An arginine sits in the middle of a largely greasy patch on indolepyruvate oxidoreductase subunit IorB, offering a partner both a charged tip and a long stem to lean on. IorB is our target, and the binder is a 63-residue miniprotein with two helices.

Target sequence: MQTVNILITGVGGQGTILAGRILAKCALEAGFDVKSNELHGMAQRGGSVTCHVRFGDKVFSPMIPAGEADFMLAMEELEALRYLSHMKKRAFIVMNNRNITPTGLENKPDAYPKEIQKKIEELHFKIKAFDAQKIAQECGSIKIENMVLLGALSKQLPIKEEIWQNVIKSSVPPKTIDINLAAFAKGRES

Starting binder: GKELTIEELLETYDEAEEIIKEVFSDLAKENGLSEEEYERLMEEFLEEMYADFEASLEARENQ

Folding the sequences together gives this model.
Amino acid sequence: MQTVNILITGVGGQGTILAGRILAKCALEAGFDVKSNELHGMAQRGGSVTCHVRFGDKVFSPMIPAGEADFMLAMEELEALRYLSHMKKRAFIVMNNRNITPTGLENKPDAYPKEIQKKIEELHFKIKAFDAQKIAQECGSIKIENMVLLGALSKQLPIKEEIWQNVIKSSVPPKTIDINLAAFAKGRES
Amino acid sequence: GKELTIEELLETYDEAEEIIKEVFSDLAKENGLSEEEYERLMEEFLEEMYADFEASLEARENQ
């Protein structure tokens, strides 16, 4: 099996690292060779966070080579833009319609660039974009938006739903298992 | 698929950079940012983007 390369992007506090760890563990449980890496942005006080997750018959390094990412799971819209150059020309992007004001605009807390989704859609990527935070809130907490996004991505990957469910159960706080599984299921429907 | 050339990789980078410049320029106009404030935001965003892209190029060369 050819290596599948997934780039997960976001900012601090969005559950990017947990999403990456769940994905990697699911691929391992599915019987693949897996490598991953967790990176924080250079200019940081809680800014950019990325996870590289690679799985297949044999994976030689944890970093996705330039232009070879098959999927992006973007927790935040500007972070999707920042990492487009990592993607294959026809890569699939799952994007959360989440807008976190850029660092450096402390006195303008509502400032955020507009039309990012539309401009990405005008390029050669396949994109599924939606408000995962709204869905997560309907499931009981805005903090589980990462599970909604994982649900949407999971439909594109060769990993059985049962594996996802079992790994989620073992990876989240016990009191939150039901809402995380509900969020994941809603993501698969989106 | 076939391995992409460095020129093909740079094409996507240039497309993303063009979008970023456009959306930040509109943001600057809408919020009354000075030219200096706009340039600082753009330089900071693009510098981090370039650093991450360069790391991904190194990963490509090491395979």

That arginine is IorB's R82, and the binder's F45, E48 and M49 gather around it. Substitutions are always in the binder, and each mutant is built on the running best and compared with it. Every structure and change in binding here is computed, not measured.

How does E30F+S56Y change binding? E30, on the first helix, forms a salt bridge with IorB's K114. S56, on the second, sits against the target's A66 and H86, with a backbone-to-backbone hydrogen bond to A66.

Prediction: It erodes binding severely. The model finds no reliable placement for the binder, so there are no new contacts to read. A tyrosine may be too big for a spot so near the target's backbone, though the two substitutions can't be separated.

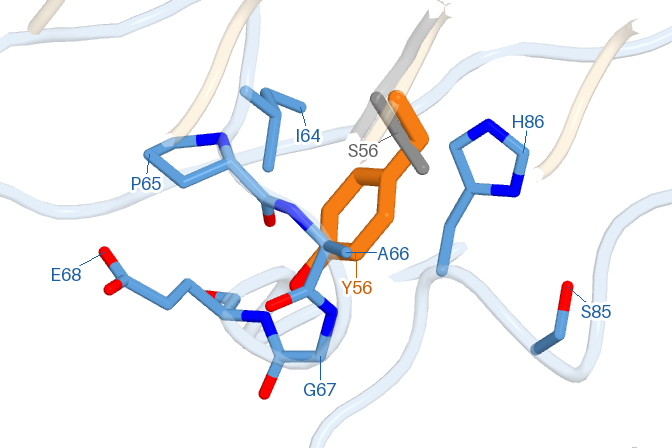
S56Y overlaid on the earlier pose near IorB's A66 and H86, with the old side chain gray, the new one orange and target residues blue. The close-ups each come from a single predicted structure, whose polar contacts are dashed; the description keeps to bonds found in a majority of the models.

Does L27F+S56F gain or lose affinity? L27, on the first helix, rests on IorB's A111, Y112 and P113, while S56 lies against its A66 and H86.

Prediction: It loses a great deal. F27 adds the target's L105 and F56 reaches its H52 and M63, but the backbone hydrogen bond to A66 disappears. A ring at 56 plausibly props the two backbones apart.

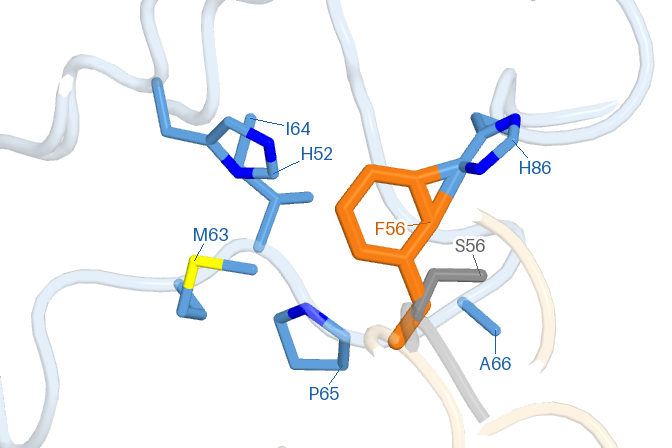
S56F among IorB's H52, M63, A66 and H86.

Weaker or stronger: the binder with L9S+F45W? L9, early in the first helix, touches IorB's A66. F45, on the second, lies on its L78 and R82, with a backbone hydrogen bond to R82.

Prediction: Neither. W45 preserves those contacts, and S9 stays on A66 while hydrogen bonding to the backbone of the target's S85. Both positions seem to have some latitude.

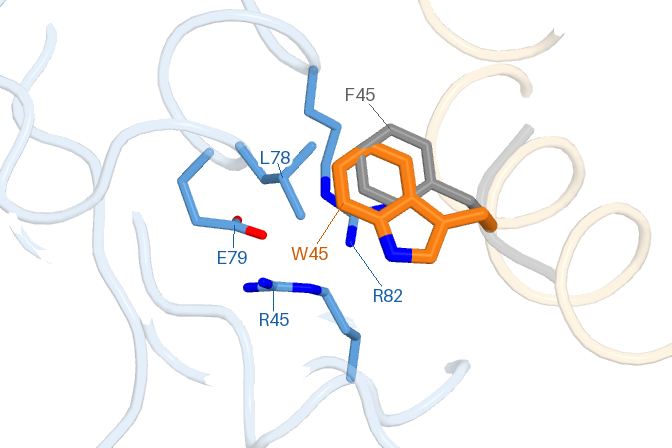
F45W beside IorB's L78 and R82.

Would you keep E30G+E44A or drop it? E30 pairs with IorB's K114, and E44, on the second helix, only grazes the target.

Prediction: Either way; binding hardly shifts, and the starting design stays. G30 gives up the salt bridge and A44 has no lasting contact. Exposed charge pairs often contribute little, since water competes for both partners.

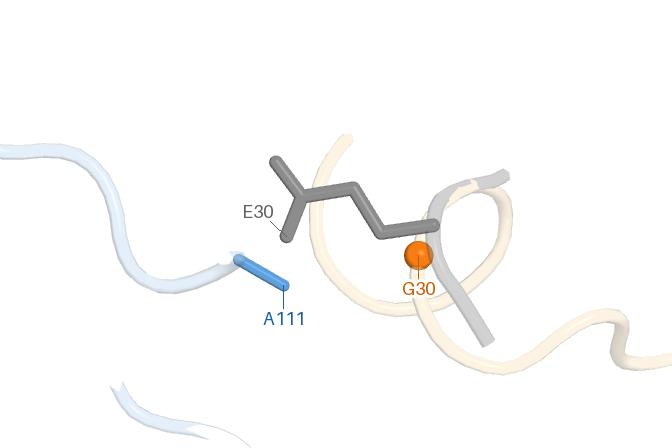
E30G near IorB's A111, with the old binder overlaid on the new pose.

What does L27M+S56A do to binding? L27 covers IorB's A111, Y112 and P113, and S56 is tucked against its A66 and H86.

Prediction: It boosts binding, and this mutant becomes the running best. M27 retains its partners and extends to the target's L105. A56 keeps its contacts, backbone hydrogen bond included. Flexible methionine may follow the target's loop better, and alanine is small and favors a helix, so either could be responsible.

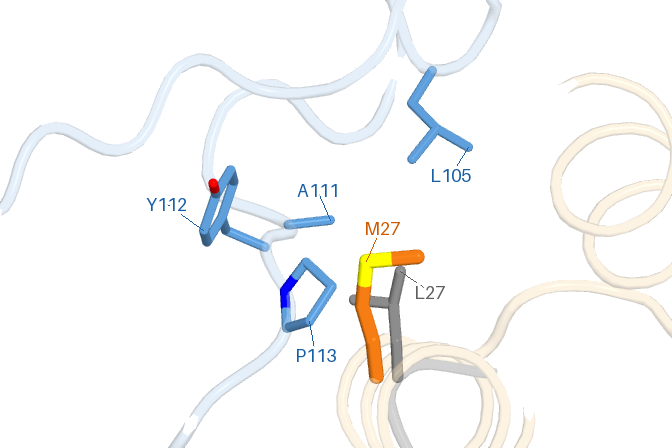
L27M against IorB's L105, A111, Y112 and P113.

Is affinity gained or lost with K2P+L9M? K2, in the binder's opening loop, brushes IorB's K88 and K89. L9 now touches the target's A66 and G67.

Prediction: Neither; affinity is about unchanged. P2 remains on the fringe and M9 meets the same residues as leucine did, so the target probably sees little difference.

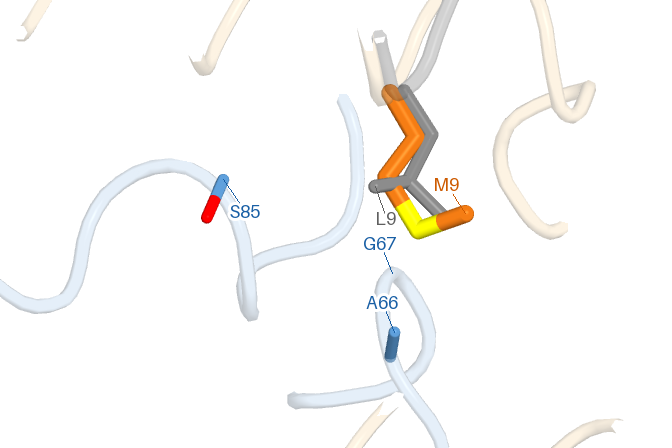
L9M next to IorB's A66, G67 and S85.

Is the binder weaker or stronger with I19V+D52N? I19, on the first helix, nestles among IorB's L81, K119 and L123. D52, on the second, leans on the target's Y83 and hydrogen bonds to it.

Prediction: Stronger, so both substitutions carry forward. V19 and N52 keep the same partners, leaving the gain unexplained by contacts. One possibility is that a neutral residue is cheaper than aspartate to shield from water against Y83.

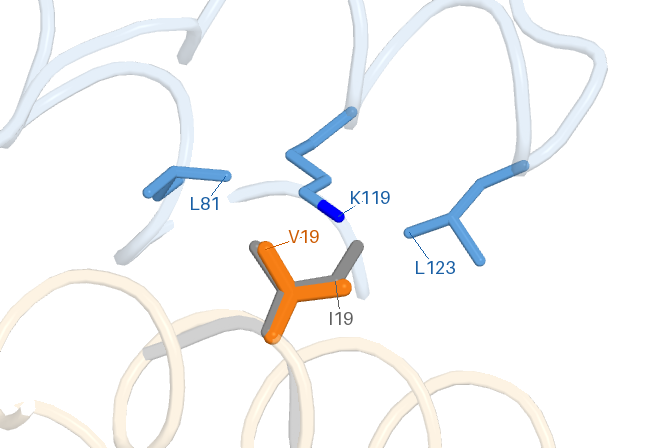
I19V among IorB's L81, K119 and L123.

Keep or drop K2E+T12S+V23L? K2 has no settled contact. On the first helix, T12 skims IorB's L84, S85 and F125, and V23 rests on its P113.

Prediction: Either way; binding stays about level, and the running best stands. E2 only brushes the target and S12 loses touch. L23 moves over to IorB's K119, while the binder's V19 slips off L81 and L123. The extra bulk seems to rearrange the packing without improving it.

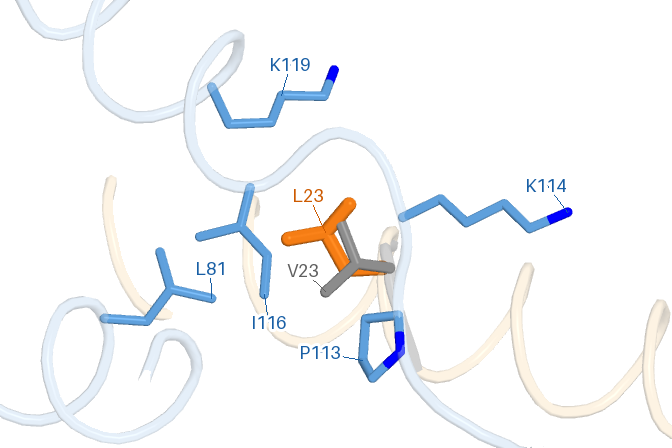
V23L near IorB's P113 and K119.

How does binding respond to E44S+A56L? E44 makes only glancing contact with IorB's R82. A56 sits on the target's A66 and H86, hydrogen bonded to A66 through the backbone.

Prediction: It erodes. S44 is out of contact. L56 still touches both partners, but the hydrogen bond goes, and the binder's neighboring L57 leaves A66. Trimming 44 was tolerated earlier, so bulk at 56 is the likelier cause.

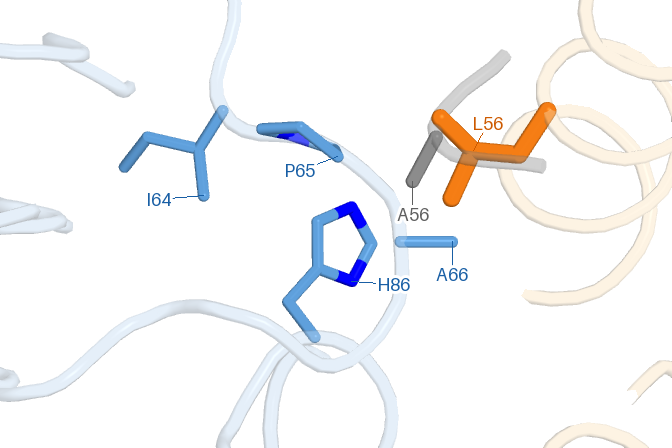
A56L beside IorB's P65, A66 and H86.

Does V23L+N31H gain affinity or lose it? V23 lies on IorB's P113, and N31, at the end of the first helix, touches its A111.

Prediction: Neither, to any clear degree. L23 trades P113 for the target's I116 and K119, and H31 adds its D110. The binder's V19 again loses L81, so gains and losses may cancel.

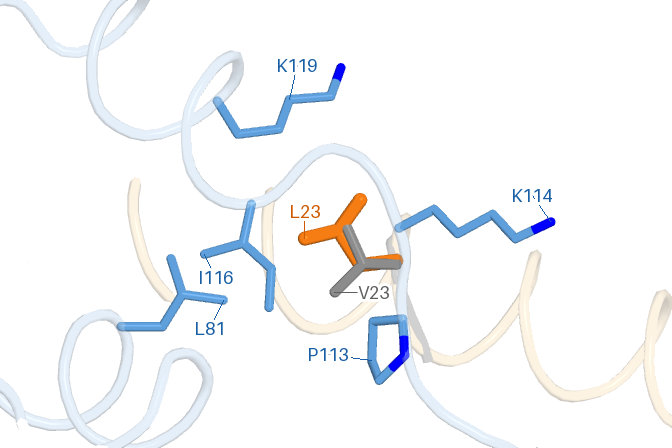
V23L with IorB's P113, I116 and K119.

Weaker or stronger with T12L+M49W? T12 lightly touches IorB's L84, S85 and F125, while M49, on the second helix, leans on R82.

Prediction: Weaker. L12 settles on F125 and W49 stays on R82, but the binder's Y13, V19 and F24 lose the target's S85, L123 and P113, respectively. One or both larger side chains may nudge the first helix out of place.

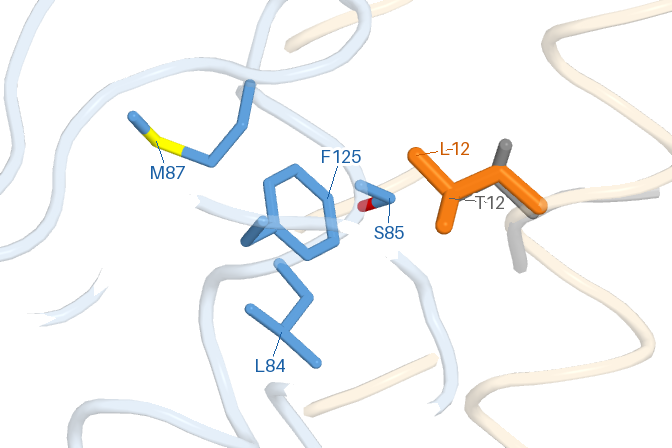
T12L near IorB's L84, S85 and F125.

Would you keep A16V+N52A+R60K? A16, on the first helix, touches IorB's L84, and N52 hydrogen bonds to its Y83. R60, late in the second helix, lies on the target's P65 and hydrogen bonds to the backbone of A66.

Prediction: Keep it; binding improves, making this the running best. V16 stays on L84, perhaps more snugly. A52 rests on Y83 without the hydrogen bond, which therefore looks dispensable. K60 holds on to P65 and exchanges its hydrogen bond for a salt bridge with IorB's E68. No substitution can take sole credit.

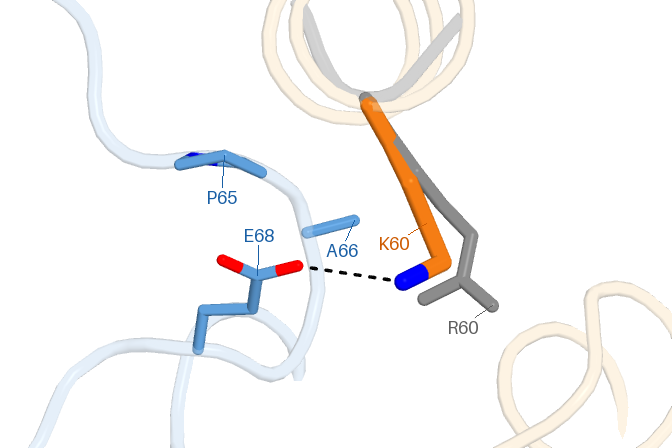
R60K beside IorB's P65, A66 and E68.

What happens to binding with F24Q+E30Q? F24, on the first helix, spans IorB's L78 and P113, and E30 pairs with its K114.

Prediction: It erodes sharply. Q24 scarcely reaches the target, Q30 shifts to IorB's A111, and the binder's M27 and N31 lose that residue. The salt bridge was expendable before, so the likely cause is a polar side chain replacing a ring in a hydrophobic spot.

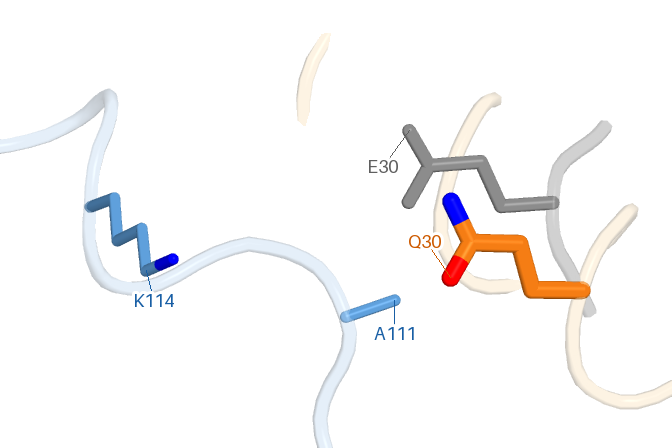
E30Q near IorB's A111 and K114.

Does affinity rise or fall with L9Y+N31W+L33D? L9 touches IorB's A66 and N31 its A111. L33, in the loop between the binder's helices, lies against the target's L105 and K108.

Prediction: It falls a long way. Y9 adds IorB's S85 and W31 its D110, but D33 leaves L105 and only grazes K108. The binder's F24 also comes off L78 and P113. Putting a charge beside a leucine is a plausible cause, though the new rings may contribute.

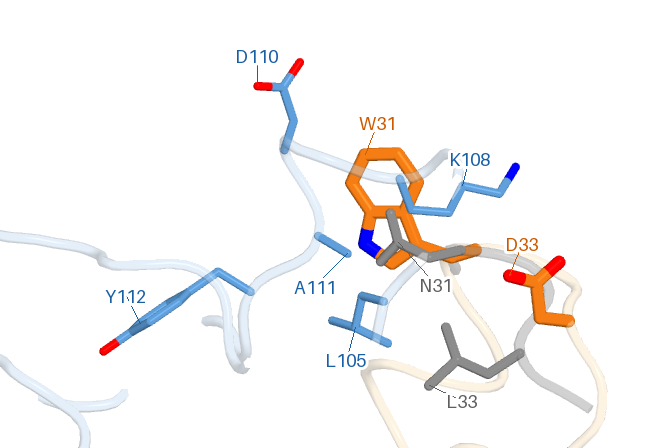
N31W and L33D by IorB's L105, K108, D110 and A111.

Is I20E+F24V+E30K a weaker or stronger binder? All three positions are on the first helix, with I20 on IorB's L81, F24 on its L78 and P113, and E30 paired with its K114.

Prediction: Much weaker, and no dependable pose emerges. Chemistry suggests why: glutamate would face a leucine, valine would fill less space than the ring, and lysine would meet another lysine. Their shares of the damage are unknown.

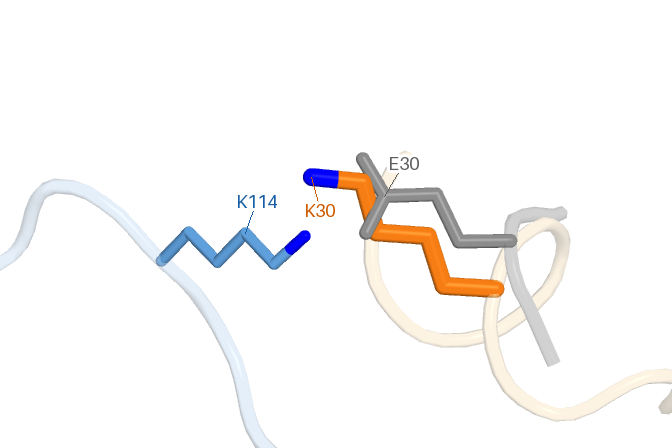
E30K overlaid on the earlier pose, beside IorB's K114.

The overall best carries A16V+I19V+L27M+D52A+S56A+R60K. It is predicted to bind far better than the starting design, and its interface is modelled with confidence.

Final binder: GKELTIEELLETYDEVEEVIKEVFSDMAKENGLSEEEYERLMEEFLEEMYAAFEAALEAKENQ

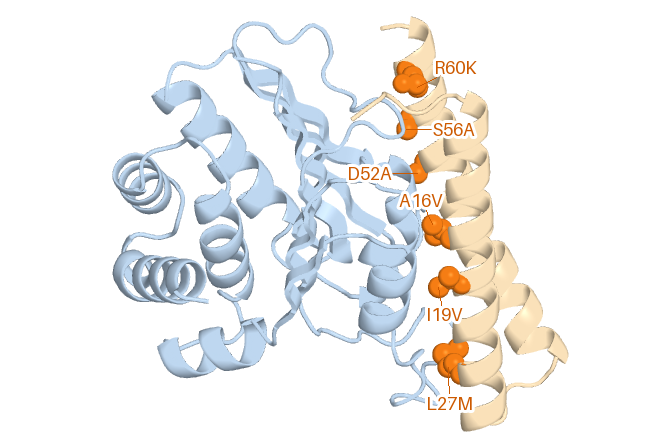
The final complex, with IorB pale blue, the binder pale orange and side chains that differ from the start as orange spheres.

So what does IorB want? The predictions favor a hydrophobic stripe along the binder's first helix: valines at 16 and 19 against the target's L84 and L123, I20 on its L81, F24 across its L78 and P113, and methionine at 27 along its A111 to P113. The binder's L33 continues the stripe onto IorB's L105.

On the second helix, they favor an aromatic ring at 45 and methionine at 49 against the target's R82, with the binder's E48 pairing with the charge. A small neutral residue suits 52, facing IorB's Y83, and lysine at 60 reaches its E68. Position 56 looks best kept tiny, so that its backbone can meet the target's A66.

Binder positions 2 and 44 appear forgiving, and the salt bridge from 30 seems optional. The predictions argue against bulk at 56, against enlarging 12 and 49 together, and against polar or smaller residues at 20, 24 and 33, with the caveat that each of these substitutions came alongside others.